# Nanobody recognition of an MSBL1 antitoxin

The target was an antitoxin from candidate division MSBL1, possibly a single domain of it. Its site was largely helical, spanning Val35 to Leu43 and His61 to Asp82, and mixed aromatic, aliphatic and charged side chains. No binding measurements were used here; every structure and effect was computed.

Target sequence: MSETVERGGEIRKDPNICDGAPVVEGTRTRVLDIVIAFEHEGLSPDEIVDRYPQLDLGDVHSALSYYYKNVEEIKEALRKKDELWAEK

Starting nanobody: EVQLVESGGGLVQTGGSLRLSCTASGSIFNIDNIGWYRQVPGTQYELVAGIHRRGDILYEDSVKGRFTISRDNAKNTLYLQMNSLKPEDTGMYYCAGLDIRRISLSWGQGTQVTVSS

Computed backbone of the complex, before any changes:
């Protein structure tokens, strides 16, 4: 029998955290925050870890994997964010 | 809007191979994340393989070692080489691309892959 200490790296949705948006488990960092840093700001996974001291490299890669697997959800999250800026 | 058109699907026997193509109406290089997704009727889409504009590739676990994603930017074409096909690979295969800056997600109309025993 062995005991394994599980670290973060899972993506979680909790209605009490960021209005249910997908976040890195154990943090309030949204997958969308990581996607924007990666795509818009052009940060490498290592640079993202430097910006978000609560994350490790595995967490960043888990968030990016979630993004690739859930493109419709991420597109909708981006649309909602953009809608706040472009109210007409 | 980028238009995506898939081709190359068909009926093959278990252990066979197919090569899918996805041709874009605009530059495929400018799409941040483009990939192949599949859907068996009555289920949700699942990622099969994706390729990022900067070159990172992600495969779904069940296809690793059997499928290979690639792209030819000069031809605006994304490819999926499918080897050692199994009946569980049966489904409608879609090409989809997300442009983050334009907040634009484009889907092809799909190409059917059917793997018989």
């Amino acid at each position: 029998m062995s005991e394994t200490v599980e670290r973060g790296g899972e993506i979680r949705k909790d209605p009490n955290i960021c209005d249910g948006a997908p976040v890195v488990e154990g943090t309030r960092t949204r997958v969308l925050d990581i996607v924007i840093a990666f795509e818009h700001e052009g940060l490498s996974p290592d640079e993202i870890v430097d910006r978000y001291p609560q994350l490790d490299l595995g967490d960043v890669h888990s968030a990016l994997s979630y993004y690739y697997k859930n493109v419709e959800e991420i597109k909708e999250a981006l649309r909602k964010k953009d809608e706040l800026w472009a109210e007409k | 809007e980028v238009q995506l058109v898939e081709s190359g699907g068909g009926l093959v026997q278990t252990g066979g191979s197919l090569r899918l193509s996805c041709t874009a109406s605009g530059s495929i290089f400018n799409i941040d994340n483009i990939g192949w997704y599949r859907q068996v009727p009555g289920t949700q889409y699942e990622l099969v393989a994706g390729i990022h504009r900067r070159g990172d590739i992600l495969y779904e676990d069940s296809v690793k070692g059997r499928f290979t994603i690639s792209r030819d930017n000069a031809k605006n074409t994304l490819y999926l080489q499918m080897n050692s096909l199994k009946p569980e690979d049966t489904g409608m295969y879609y090409c989809a691309g997300l442009d983050i800056r334009r907040i634009s997600l484009s889907w092809g109309q799909g190409t059917q892959v059917t793997v018989s025993s």

Residues are numbered sequentially along each chain, not by an antibody scheme. Every change was made to the binder's running best, initially the starting nanobody.

## 1. Ile103→Pro

The change Ile103→Pro was made in CDR3, and the predicted outcome for binding was a large decline. Isoleucine had rested against the target's Leu78, Arg79 and Asp82; with proline, no reliable complex emerged. Proline restricts the backbone and lacks an amide hydrogen, so it may have distorted the loop.

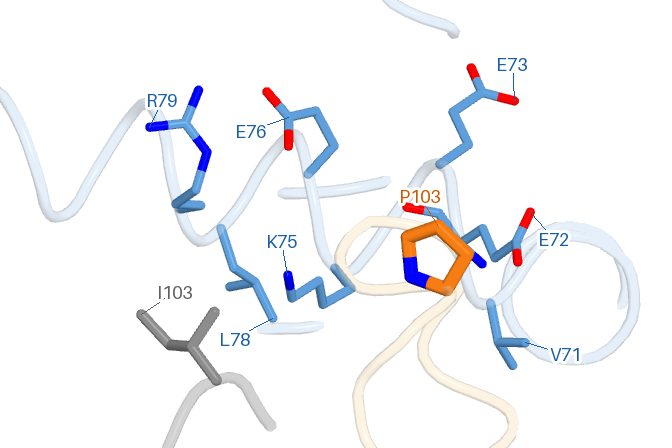
Ile103→Pro overlaid on the earlier pose near the target's Lys75, Leu78 and Arg79, with the old side chain gray, the new one orange and target residues blue. Dashes in these pictures mark polar contacts in a single prediction; the text follows the consensus of the predictions, so the two can differ.

## 2. Leu98→Phe and Ile100→Phe

Carrying Leu98→Phe and Ile100→Phe in CDR3, the binder was predicted to bind better, and it became the running best. Leu98 had touched only the target's Lys75, whereas Phe98 also reached Tyr67, Val71 and Leu78. Phe100 kept the target's Glu39, His40 and Leu78 and traded Tyr67 for Val35 and Ile36. Fuller coverage of this hydrophobic patch probably outweighed losses elsewhere, including the hydrogen bond from binder Arg101 to the target's His40 backbone. Neither change could be credited alone.

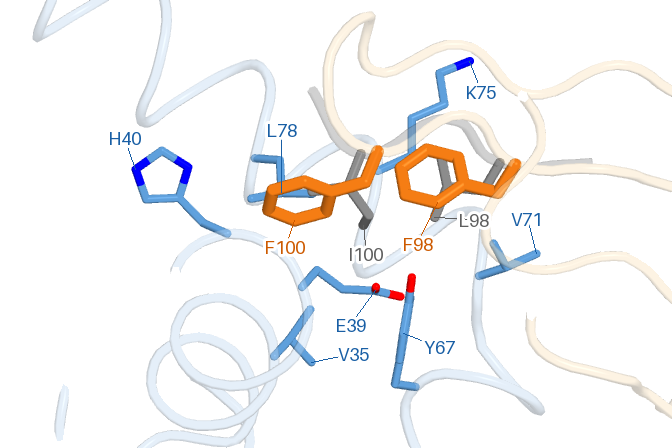
Leu98→Phe and Ile100→Phe with the target's Val35, His40, Tyr67, Val71 and Leu78.

## 3. Leu58→Ile

Leu58→Ile, set against the running best, was about equivalent in predicted binding. Both isomers lay against the target's Ser65 and Tyr68 from this CDR2 position. Isoleucine also reached Lys69, without evident benefit, and leucine stayed.

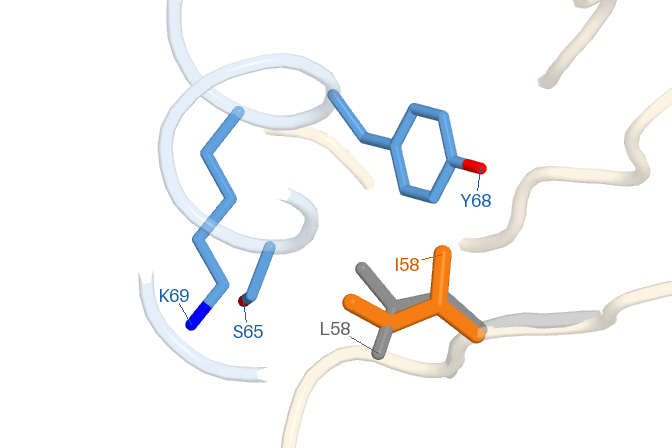
Leu58→Ile with the target's Ser65, Tyr68 and Lys69.

## 4. His52→Ser

For His52→Ser in CDR2, the predicted binding outlook was negative. Histidine had contacted the target's Phe38 and Glu39 and hydrogen-bonded to the latter. Serine kept only Phe38, apparently being too short to reach the glutamate, and was not adopted.

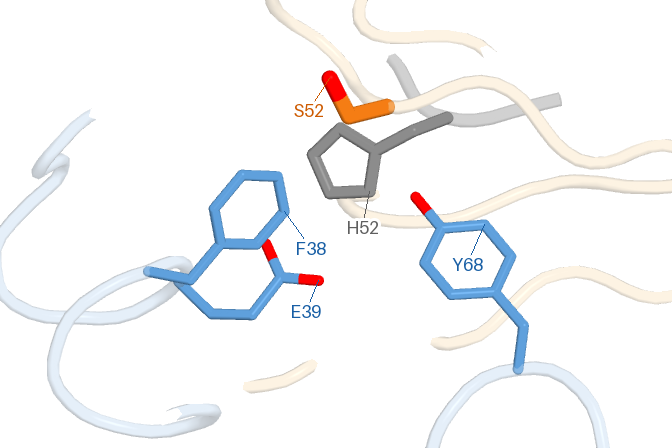
His52→Ser with the target's Phe38, Glu39 and Tyr68.

## 5. Phe100→Trp

The change Phe100→Trp was made, and predicted binding declined. Tryptophan met the same target residues as phenylalanine, but the binder's Phe98 lost the target's Val71, and its Leu105 lost Lys75. The larger ring may have displaced its CDR3 neighbours, and Phe100 was retained.

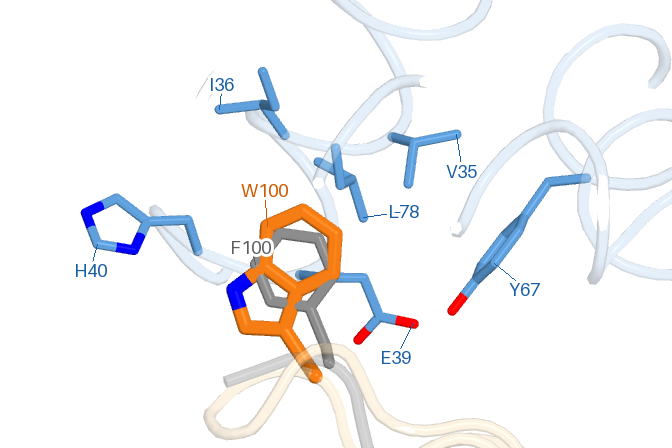
Phe100→Trp with the target's Val35, Ile36, Glu39, His40 and Leu78.

## 6. Arg54→Phe and Leu105→Trp

With Arg54→Phe in CDR2 and Leu105→Trp in CDR3, the binder was severely impaired in predicted binding. Arg54 had hydrogen-bonded to the target's backbone at Phe38 and Gly42, while Leu105 had lain along Val71, Glu72 and Lys75. The candidate found no credible placement and was discarded. Lost hydrogen-bond donors, excess bulk at position 105, or both could have been responsible.

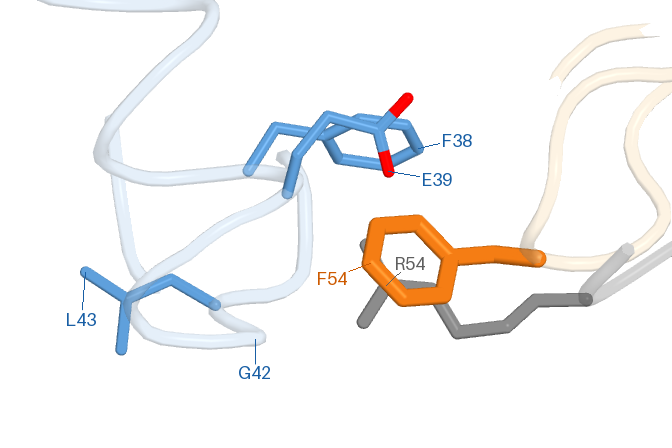
Arg54→Phe overlaid on the earlier pose near the target's Phe38, Glu39, Gly42 and Leu43.

## 7. Asp56→Trp

Compared with the running best, Asp56→Trp in CDR2 gave much the same predicted binding. Aspartate had only grazed the target's Phe38 and Tyr68; tryptophan spread over Phe38, Ser44 and Pro45. Binder Trp107 gained a hydrogen bond to the target's Glu72, but binder Arg54 lost its packing against Phe38. Gains and losses may have cancelled, and the change was left behind.

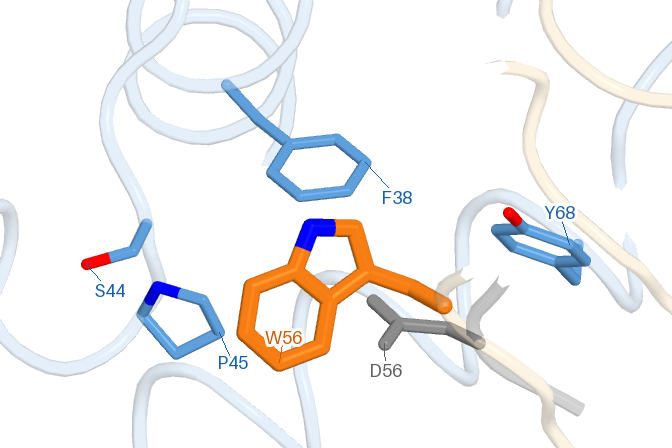
Asp56→Trp with the target's Phe38, Ser44, Pro45 and Tyr68.

## 8. Phe100→Asp

The computed binding outlook for Phe100→Asp was strongly negative. No dependable pose remained, and the candidate was dropped. Replacing the ring with a carboxylate presumably uncovered the target's Val35, Ile36 and Leu78 while bringing a like charge towards Glu39.

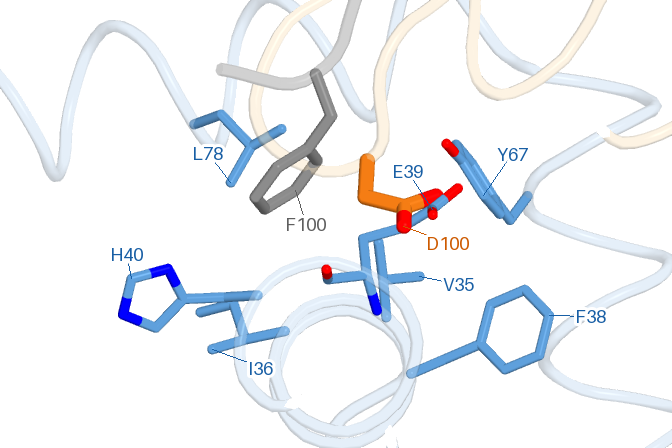
Phe100→Asp overlaid on the earlier pose near the target's Val35, Ile36, Glu39 and Leu78.

## 9. Asn33→Leu

The change Asn33→Leu was made in CDR1, and the predicted outcome was improved binding. Asparagine had contacted the target's Tyr68; leucine engaged Tyr67 too, and binder Tyr37 regained contact with the target's Val71. Although binder Arg54 lost its hydrogen bond to the target's Gly42, a nonpolar side chain probably suited the tyrosine rings better than an amide. This candidate became the running best.

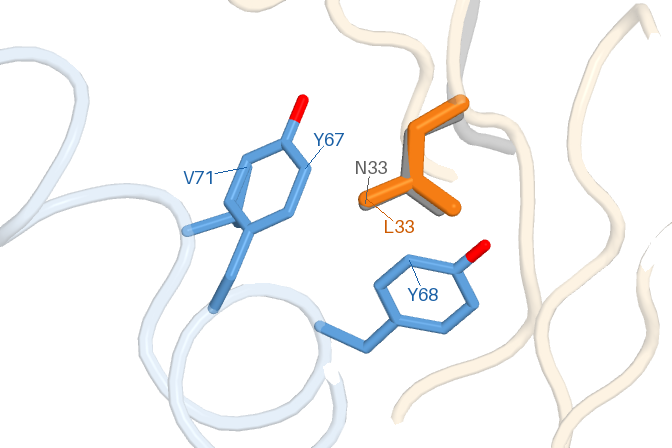
Asn33→Leu with the target's Tyr67, Tyr68 and Val71.

## 10. His52→Tyr

Carrying His52→Tyr, the binder was predicted to bind far less well. The model could not place it with confidence, and histidine stayed. Tyrosine can donate a hydrogen bond, but its longer side chain probably did not fit where histidine had met the target's Phe38 and Glu39.

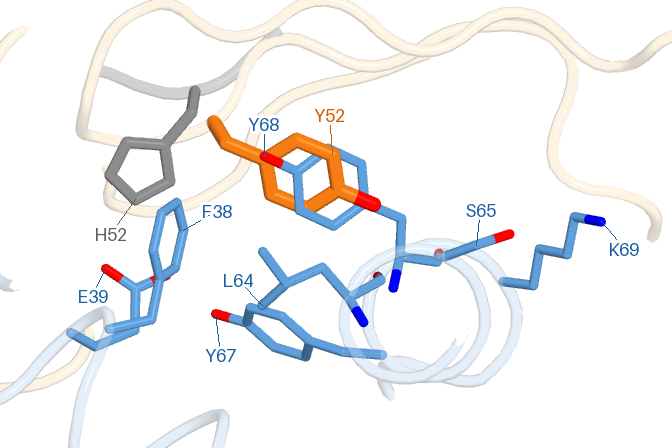
His52→Tyr overlaid on the earlier pose near the target's Phe38, Glu39 and Tyr68.

## 11. Ile103→Trp

Against the running best, Ile103→Trp was much weaker in predicted binding and was set aside. Isoleucine had fitted among the target's Lys75, Leu78, Arg79 and Asp82, whereas tryptophan retained only Leu78 and Asp82. The broad indole seemed unable to settle against the helix as a compact side chain could.

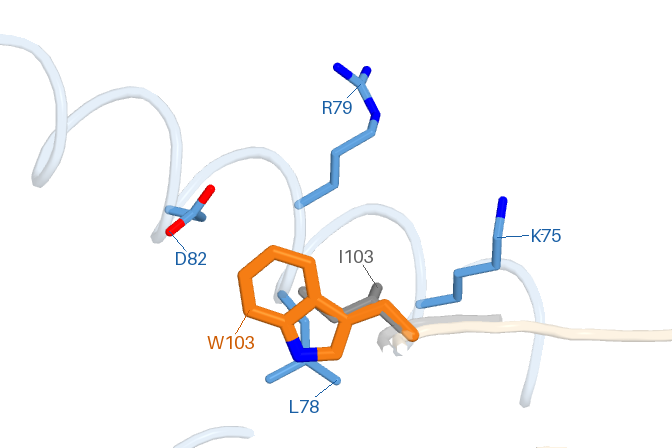
Ile103→Trp with the target's Lys75, Leu78, Arg79 and Asp82.

## 12. His52→Phe

For His52→Phe, the predicted binding outlook was very poor. No trustworthy complex formed, and the change was rejected. Phenylalanine is somewhat larger than histidine and cannot replace its hydrogen bond to the target's Glu39. With the serine and tyrosine results, this suggested that both size and polarity mattered.

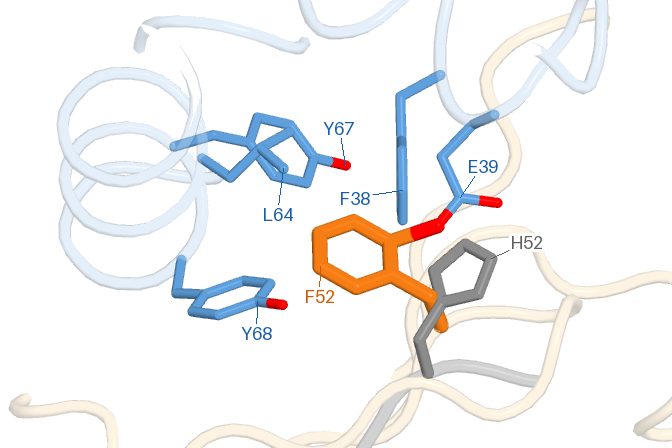
His52→Phe with the target's Phe38, Glu39 and Tyr68.

## 13. Leu58→Met

The change Leu58→Met left predicted binding essentially unchanged. Methionine reproduced leucine's contacts with the target's Ser65 and Tyr68, suggesting a position tolerant of similarly sized hydrophobic side chains. Leucine again stayed.

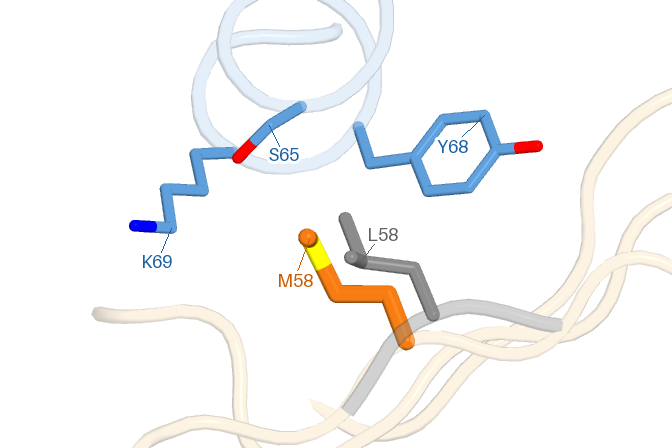
Leu58→Met with the target's Ser65, Tyr68 and Lys69.

## 14. Asp32→Lys

With Asp32→Lys in CDR1, the binder was greatly impaired in predicted binding. Aspartate had sat close to the like charge of the target's Glu39; lysine packed against that residue and hydrogen-bonded to its backbone. Binder Leu105 lost the target's Lys75, but the contacts did not explain so large a decline. Asp32 was kept.

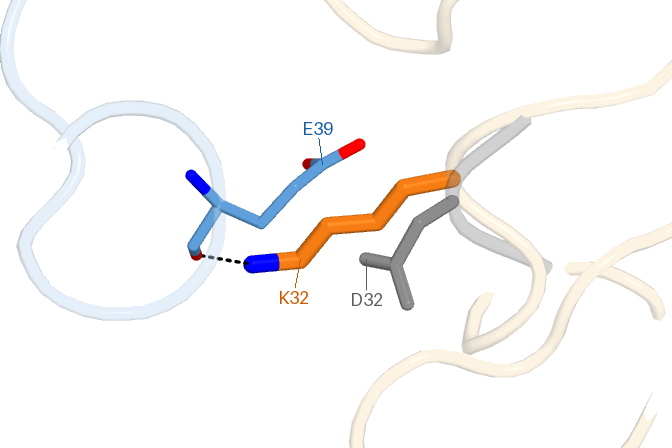
Asp32→Lys with the target's Glu39.

## 15. Ile103→Thr

Ile103→Thr roughly matched the running best in predicted binding. Threonine preserved contact with the target's Lys75, Leu78 and Arg79, giving up only Asp82. Both side chains are compact and β-branched, so shape may have mattered more than hydrophobicity. Isoleucine remained.

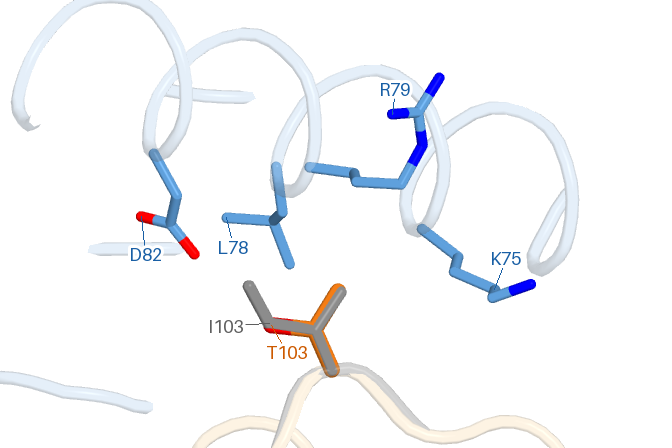
Ile103→Thr with the target's Lys75, Leu78, Arg79 and Asp82.

## 16. Asp56→Leu

The predicted binding outlook for Asp56→Leu was positive, and the candidate became the running best. Where aspartate had made only glancing contact, leucine packed against the target's Phe38, and its backbone hydrogen-bonded to Tyr68. Binder Arg54 recovered its bond to the target's Gly42, although binder Tyr37 lost Val71. Unlike tryptophan, leucine apparently covered Phe38 without crowding Arg54.

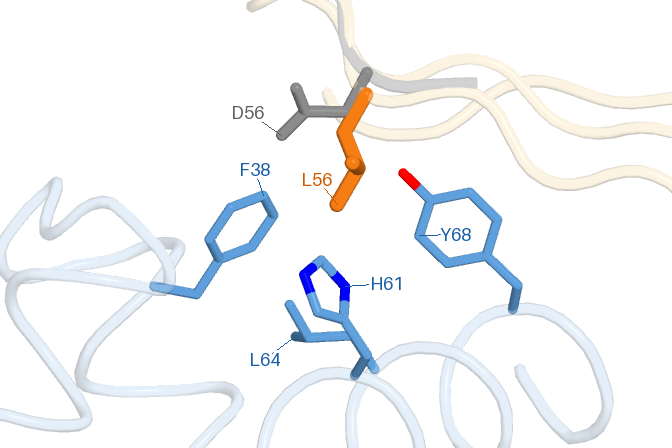
Asp56→Leu with the target's Phe38, His61, Leu64 and Tyr68.

## 17. His52→Phe and Leu58→Ile

The changes His52→Phe and Leu58→Ile were made together, and predicted binding declined sharply. No convincing pose was found, and neither was kept. In earlier backgrounds, Ile58 alone had been neutral and Phe52 alone very damaging, so losing histidine's fit against the target's Phe38 and Glu39 was the likelier cause.

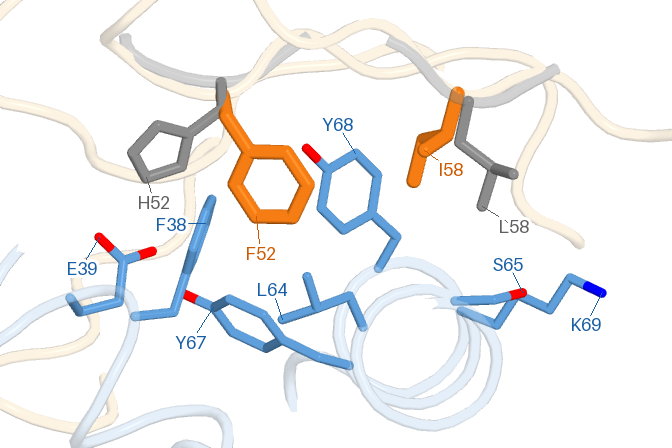
His52→Phe and Leu58→Ile overlaid on the earlier pose near the target's Phe38, Glu39, Ser65 and Tyr68.

## The resulting design

Candidate 16 was the best overall, carrying Asn33→Leu, Asp56→Leu, Leu98→Phe and Ile100→Phe. Its interface was confidently modelled, and its predicted binding far exceeded that of the starting nanobody.

Final sequence: EVQLVESGGGLVQTGGSLRLSCTASGSIFNIDLIGWYRQVPGTQYELVAGIHRRGLILYEDSVKGRFTISRDNAKNTLYLQMNSLKPEDTGMYYCAGFDFRRISLSWGQGTQVTVSS

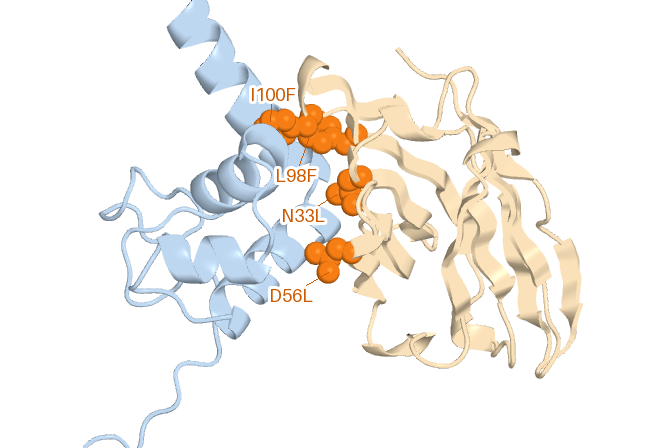
The final complex, with the target pale blue, the binder pale orange and side chains differing from the start as orange spheres.

## What the target preferred

The predictions favored hydrophobic side chains of fitting size: paired phenylalanines at binder positions 98 and 100 over the target's Val35, Ile36, Tyr67, Val71 and Leu78, leucine at 33 against Tyr67 and Tyr68, and leucine at 56 against Phe38. Position 103 accepted compact isoleucine or threonine, and 58 accepted leucine, isoleucine or methionine.

Among polar contacts, binder His52, bonded to the target's Glu39, outperformed every replacement tried. Binder Arg54 and Tyr37 hydrogen-bonded to the target's backbone, although neither was tested alone.

The predictions disfavored tryptophan at binder positions 100 and 103, aspartate at 100, proline at 103, and the combination of Phe54 with Trp105. They also disfavored lysine at 32, despite its apparent charge complementarity with the target's Glu39.